Interviewer: A tyrosine lies at the heart of this site, on helices of the RNA polymerase sigma-70 region 4 domain-containing protein from Solibaculum mannosilyticum.

The target is: MTAKEYLSRYLVAKREIDILLDQRQQLWEMMTKVTPTLQADRVQGGKPGKTEEIRAMYSDLENEIFERYKKMADLMLEVKHAIYGVQNDAQRRVLEYRYINGMTFEKIAVKTDYSWRQVCRIHGKALQKIKMS

The starting nanobody, numbered sequentially rather than by an antibody scheme, is: QVQLQESGGGLVQPGGSLRLSCAASGSISSRNLMGWYRQAPGKQRELVAAIFFFVGANYADSVKGRFTISRDNAKNTVYLQMNSLKPEDTAVYYCTAFIRRDGRLYWGQGTQVTVSS

Co-folded model of the target and the binder:
Amino acid sequence: MTAKEYLSRYLVAKREIDILLDQRQQLWEMMTKVTPTLQADRVQGGKPGKTEEIRAMYSDLENEIFERYKKMADLMLEVKHAIYGVQNDAQRRVLEYRYINGMTFEKIAVKTDYSWRQVCRIHGKALQKIKMS
Amino acid sequence: QVQLQESGGGLVQPGGSLRLSCAASGSISSRNLMGWYRQAPGKQRELVAAIFFFVGANYADSVKGRFTISRDNAKNTVYLQMNSLKPEDTAVYYCTAFIRRDGRLYWGQGTQVTVSS
């Protein structure tokens, strides 16, 4: 695993949970905004209806979201710890802007008042200093 | 941007109760995820509880049945009710929030909980 891949794991986890939250919103809208009759559309005779199936899917998705929340929070701490092990201030700041705050190199250049080329050079040197768990 | 402020920590005897609060500055929508981590001396931070606005909470096995997480979206606040406290619950407790508008996970500064026999 490269240092870039290692540090990117928090941003990837953020994207993954964000996708799940959109899926959850769609299921919530199905449960509540379609009509009250979907919520009362249960089949007599003990078999689950569509509303019960949608609620089960929603509950399963909520459990997945909690697992991904834990992963995202744990990864943030792990990636921050690796970044804060870098002693050079400029290198550490560029890594934090990139891998914690999710800034593009262009935005980092504006934020730091470095040229884009300088940001890329600092970033490359910073990656060489990363100690992976 | 968003700041999380914990309160309600303190010293309590075993078997006692505490209620932690975490107030968020700024606007927090009901779509955000909120939770509590803790860090005991010499140990890594661990997830204690998390809540999403339309589903019941999830808890670490070590606190199930004793702790209850809740949230008041109108007050931008999450709570952790801690009952039947044990010495092993001694830790700094951290509030967390994933704010979707920002695409960022935020952490509070922590509040100390000490359970002393």

How do they meet?

Designer: That tyrosine, target Tyr69, touches residues from all three of the binder's CDR loops. Around it lie hydrophobic side chains, with acidic and basic ones nearby. All structures and outcomes here are computational predictions, and none has been measured. Each variant is compared with the incumbent, the best design so far.

Interviewer: What happens with phenylalanine 98 to serine and arginine 100 to lysine, in CDR3?

Designer: The variant ranks far worse. In the incumbent, Phe98 rests against target Lys14, Ile17, Leu21 and Met72, while Arg100 forms salt bridges with target Asp18 and Asp22. The variant has no reliable pose. Serine probably leaves a gap, and lysine may not reproduce arginine's hydrogen bonding.

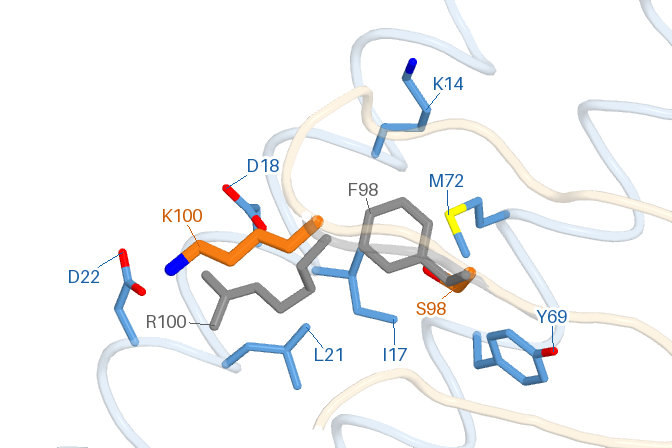
Phenylalanine 98 to serine and arginine 100 to lysine, overlaid on the earlier pose, with old side chains gray, new ones orange, and target residues including Ile17 and Asp18 blue. Here and below, any dashes link polar atoms that lie close in one sampled model; the text counts only contacts that most of the models share.

Interviewer: And phenylalanine 54 to glycine with asparagine 58 to glycine, in CDR2?

Designer: It ranks about the same, so the incumbent stays. Position 54 loses target Trp28, and position 58 now only grazes target Phe66. Neither original side chain seems essential.

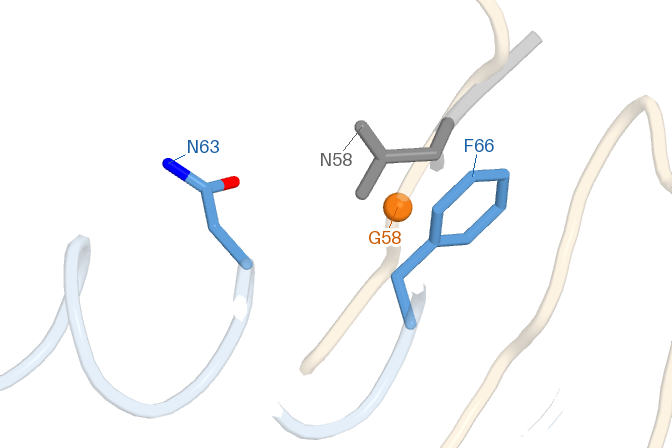
Asparagine 58 to glycine, beside target Asn63 and Phe66.

Interviewer: What about glycine 103 to glutamate and leucine 105 to isoleucine, in CDR3?

Designer: Predicted affinity decreases. Glu103 keeps the backbone hydrogen bond to target Lys14. Ile105 retains target Met72 and Ala73, but loses leucine's contacts with Tyr10, Tyr69 and Met76, including a backbone hydrogen bond to Tyr10. Branching close to the backbone may fit poorly here, though the glutamate could contribute.

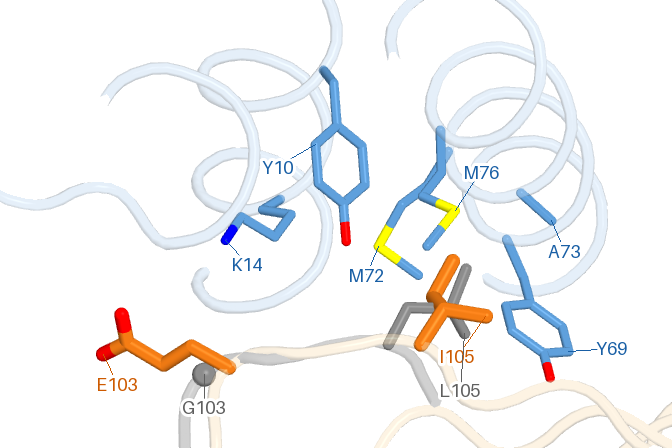
Leucine 105 to isoleucine and glycine 103 to glutamate, with target Tyr10, Lys14 and Met76.

Interviewer: Arginine 31 to lysine in CDR1, with valine 55 to proline in CDR2?

Designer: This scores about level with the incumbent and is not kept. Neither residue at 31 makes steady contact. Pro55 trades valine's contact with target Glu62 for one with Trp28 and a backbone hydrogen bond to Arg24, apparently an even exchange.

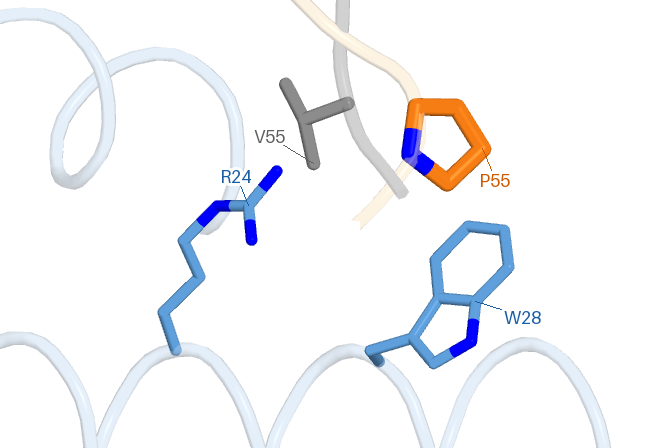
Valine 55 to proline near target Arg24 and Trp28, with the old binder overlaid on the new pose.

Interviewer: How does phenylalanine 53 to tyrosine, in CDR2, fare with leucine 105 to lysine?

Designer: It is predicted to bind far worse. Phe53 only brushes target Arg24, whereas Leu105 sits among the target's tyrosines and methionines. Burying a charge there is the likelier problem, but the variant's pose is too uncertain to show it.

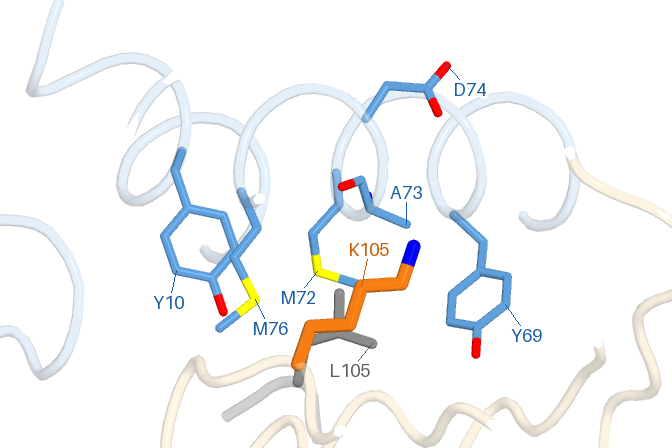
Leucine 105 to lysine, overlaid on the earlier pose near target Tyr10, Tyr69 and Met76.

Interviewer: Phenylalanine 54 to leucine, with arginine 100 to alanine?

Designer: That scores far below the incumbent, and no dependable complex emerges. Since position 54 tolerates even glycine, suspicion falls on Ala100, which cannot pair with the target's two aspartates.

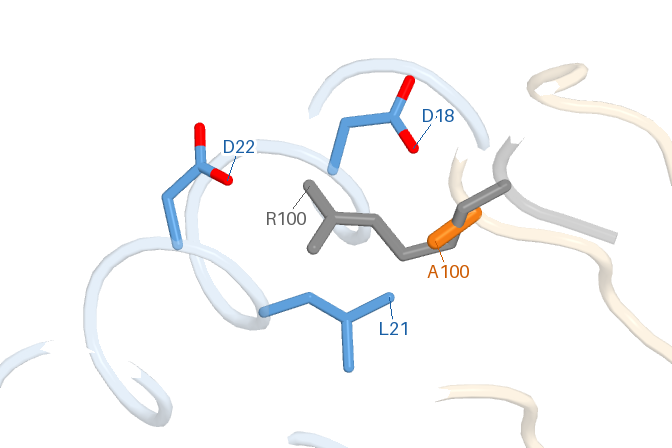
Arginine 100 to alanine, with target Asp18, Leu21 and Asp22.

Interviewer: What of leucine 33 to glycine in CDR1 and glycine 56 to valine in CDR2?

Designer: The pair is far inferior by the score. Leu33 nestles among target Ile17, Leu21, Ile65 and Tyr69, while glycine merely skims Tyr69. Val56 gains contact with target Glu62, but that presumably cannot offset vacating a hydrophobic patch.

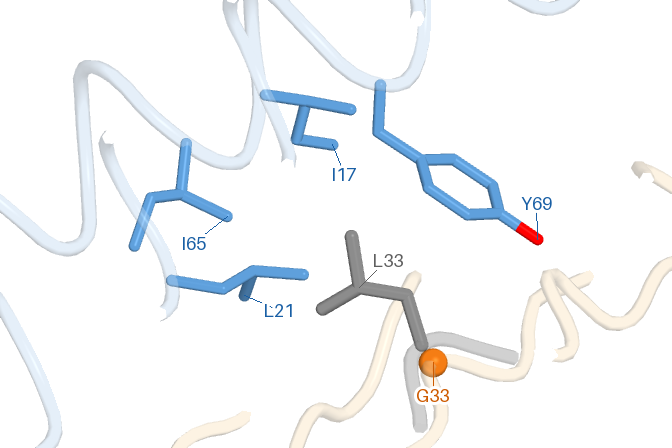
Leucine 33 to glycine, among target Ile17, Leu21, Ile65 and Tyr69.

Interviewer: And asparagine 58 to tyrosine with arginine 100 to isoleucine?

Designer: Predicted affinity decreases sharply. Tyr58 still meets target Phe66, and Ile100 still meets target Leu21, but the salt bridges and the hydrogen bond to Asp18's backbone disappear. Binder Leu33 also loses target Ile17 and Leu21. Hydrophobic contact alone seems insufficient at position 100.

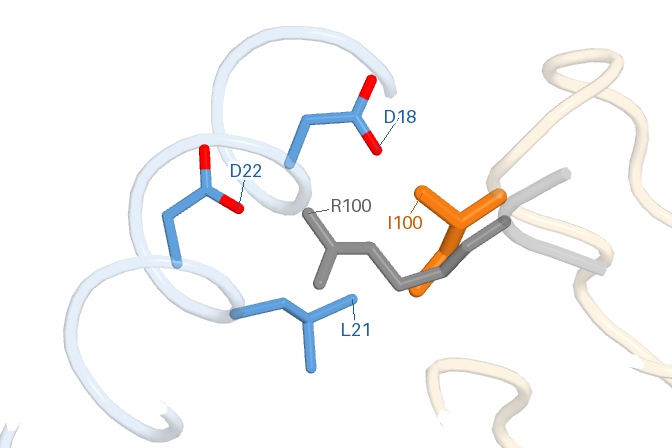
Arginine 100 to isoleucine, beside target Asp18, Leu21 and Asp22.

Interviewer: Phenylalanine 54 to isoleucine, with glycine 103 to serine?

Designer: This variant ranks better and becomes the incumbent, carrying both edits forward. Ile54 gives up target Trp28, and Ser103 makes the same backbone hydrogen bond to target Lys14 as glycine. Binder Thr96 loses its backbone hydrogen bond to target Tyr69. The contacts do not explain the gain.

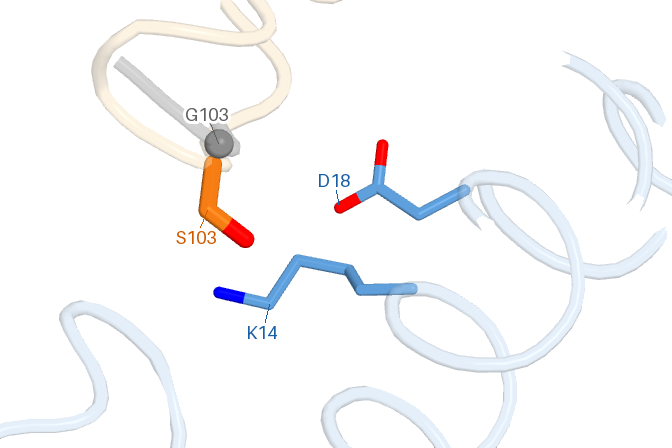
Glycine 103 to serine, near target Lys14 and Asp18.

Interviewer: How about leucine 33 to glutamine, with arginine 104 to lysine in CDR3?

Designer: It scores far below the new incumbent. Of leucine's target partners, Gln33 keeps only Tyr69. Lys104 loses arginine's faint contacts with target Tyr10 and Asn101. A polar amide in the hydrophobic patch is the more plausible cause.

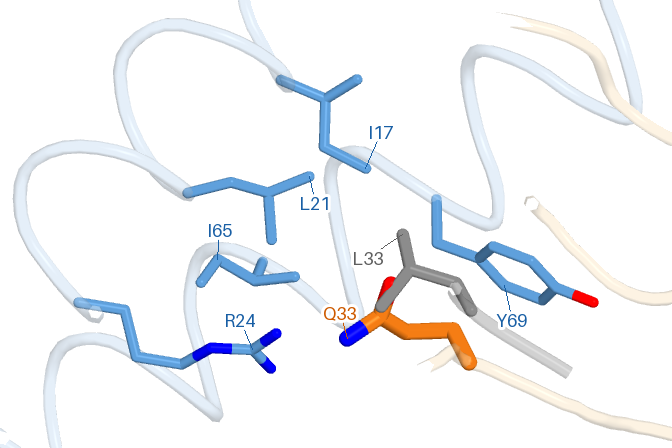
Leucine 33 to glutamine, with target Ile17, Leu21, Ile65 and Tyr69.

Interviewer: Leucine 33 to tryptophan and phenylalanine 98 to arginine?

Designer: Together they rank far worse. Both original residues lie against target Ile17 and its neighbors, and the variant cannot be placed with confidence. Tryptophan may be too bulky, and arginine brings charge to a largely nonpolar surface beside target Lys14. Either could be responsible.

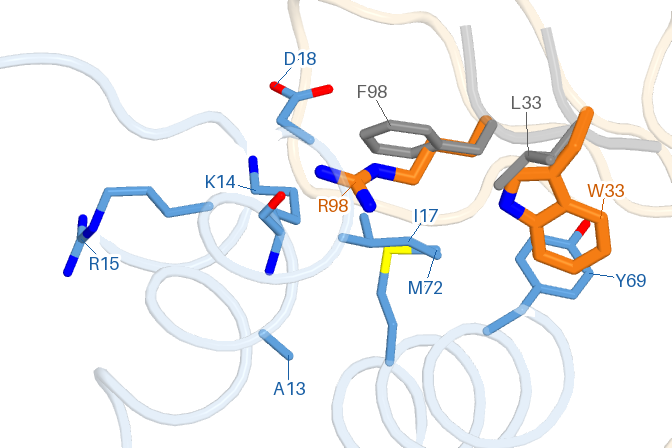
Phenylalanine 98 to arginine and leucine 33 to tryptophan, overlaid on the earlier pose near target Lys14, Ile17 and Tyr69.

Interviewer: What happens with glycine 56 to valine and arginine 104 to glutamine?

Designer: Predicted affinity increases greatly, and both edits join the incumbent. Where glycine hardly reaches target Glu62, Val56 lies against both Glu62 and Phe66. Gln104 replaces arginine's glancing contacts with hydrogen bonds to target Tyr10 and the backbone of target Ile100. Binder Phe98 also gains target Tyr69. Both edits plausibly help, but their shares are unknown. Valine's presence here suggests that its earlier partner, Gly33, caused that variant's decline.

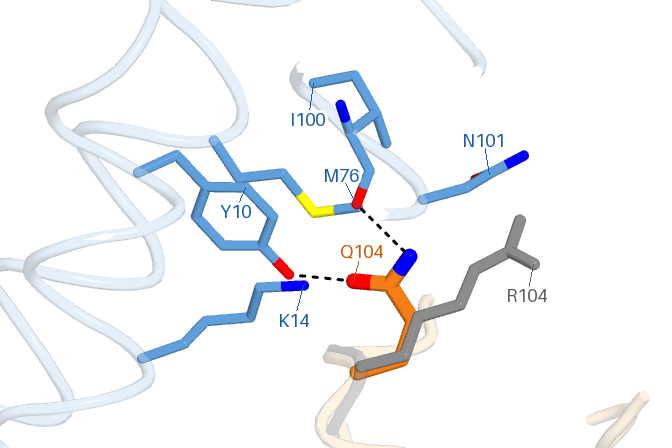
Arginine 104 to glutamine, with target Tyr10, Ile100 and Asn101.

Interviewer: And leucine 33 to arginine with arginine 100 to leucine?

Designer: The variant is predicted to bind far worse. It has no trustworthy pose, but the chemistry looks mismatched twice: a charge faces the hydrophobic patch around target Ile17, and a hydrocarbon faces target Asp18 and Asp22.

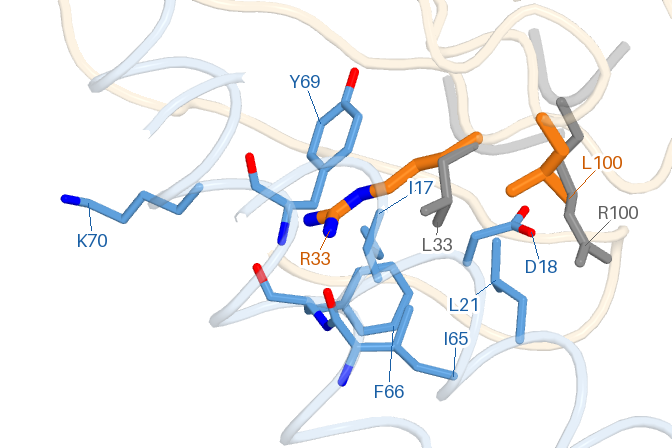
Leucine 33 to arginine and arginine 100 to leucine, overlaid on the earlier pose near target Ile17, Asp18 and Tyr69.

Interviewer: Valine 56 to glycine, with glutamine 104 to valine?

Designer: By the score, that is far inferior. Gly56 loses target Phe66 and scarcely meets Glu62. Val104 only grazes target Tyr10, with glutamine's hydrogen bonds gone. This supports the value of the Val56 and Gln104 pair, again without separating them.

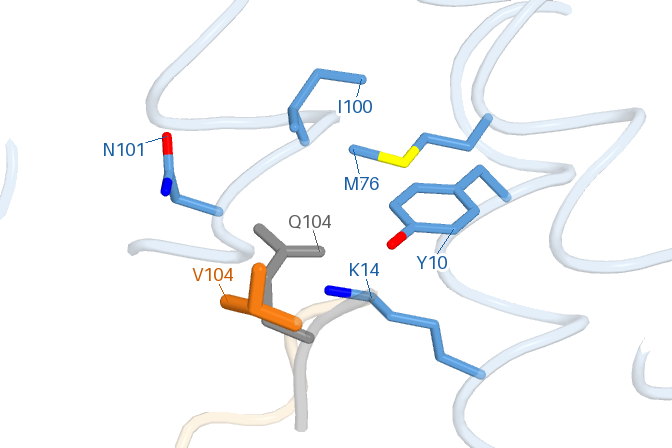
Glutamine 104 to valine, near target Tyr10, Ile100 and Asn101.

Interviewer: What about asparagine 58 to tryptophan and serine 103 to tryptophan?

Designer: Predicted affinity is essentially unchanged, so the incumbent stands. Trp58 touches target Phe66, as asparagine does. Trp103 keeps the backbone hydrogen bond, spreads over target Leu11, Lys14 and Arg15, and adds a hydrogen bond to Asp18. Extra contact does not necessarily raise the ranking.

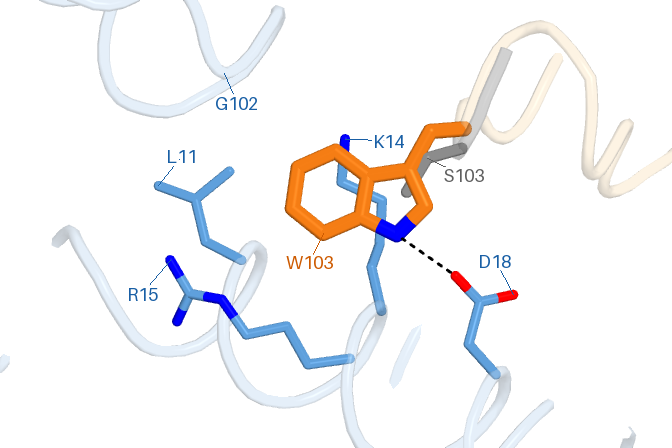
Serine 103 to tryptophan, with target Leu11, Lys14, Arg15 and Asp18.

Interviewer: Phenylalanine 53 to asparagine, with leucine 105 to glutamate?

Designer: It ranks far worse. In the incumbent, Phe53 leans on target Arg24, and Leu105 on target Tyr69, Ala73 and Met76. The variant's placement is unresolved. As with lysine, a charge at 105 probably suits this surface poorly, although both of those variants also alter position 53.

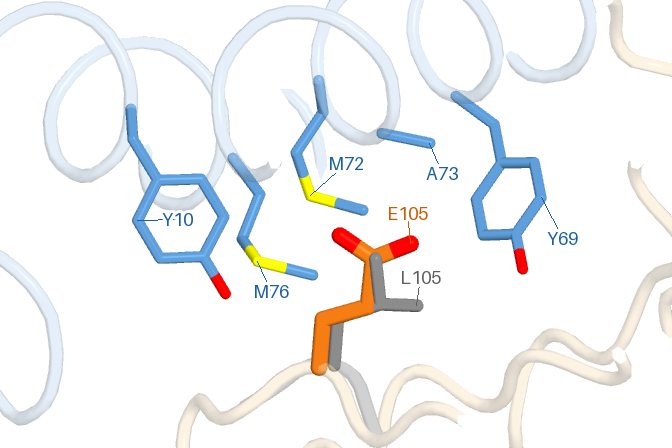
Leucine 105 to glutamate, overlaid on the earlier pose near target Tyr69, Ala73 and Met76.

Interviewer: Which design is best overall?

Designer: The one carrying phenylalanine 54 to isoleucine, glycine 56 to valine, glycine 103 to serine and arginine 104 to glutamine. It ranks far better than the start, and its interface is predicted with confidence.

Its sequence is: QVQLQESGGGLVQPGGSLRLSCAASGSISSRNLMGWYRQAPGKQRELVAAIFFIVVANYADSVKGRFTISRDNAKNTVYLQMNSLKPEDTAVYYCTAFIRRDSQLYWGQGTQVTVSS

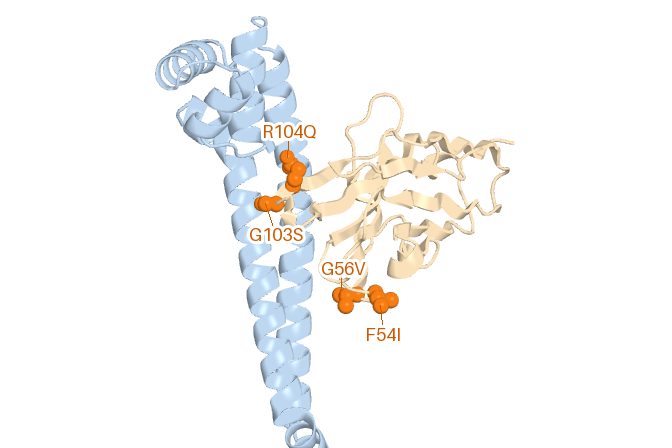
The whole final complex, with the target pale blue, the binder pale orange, and side chains that differ from the start as orange spheres.

Interviewer: So what does this target want from a binder?

Designer: The predictions favor a hydrophobic core of binder Leu33, Phe98 and Leu105 around target Tyr69, with binder Arg100 bridging target Asp18 and Asp22. They also favor the small hydrophobic Val56 against target Glu62 and Phe66, together with the neutral Gln104 hydrogen bonding to target Tyr10 and Ile100. The binder's framework residues Tyr37, Arg45, Leu47 and Trp107 line the target helix from Tyr69 to Leu77, though no variant tests them. Binder positions 54, 58 and 103 appear more permissive.

Because the edits come in pairs, these preferences remain inferences. The predictions argue against shrinking, enlarging or adding polarity to Leu33, exchanging Phe98 for a polar residue, putting charge or branching near the backbone at 105, and replacing Arg100.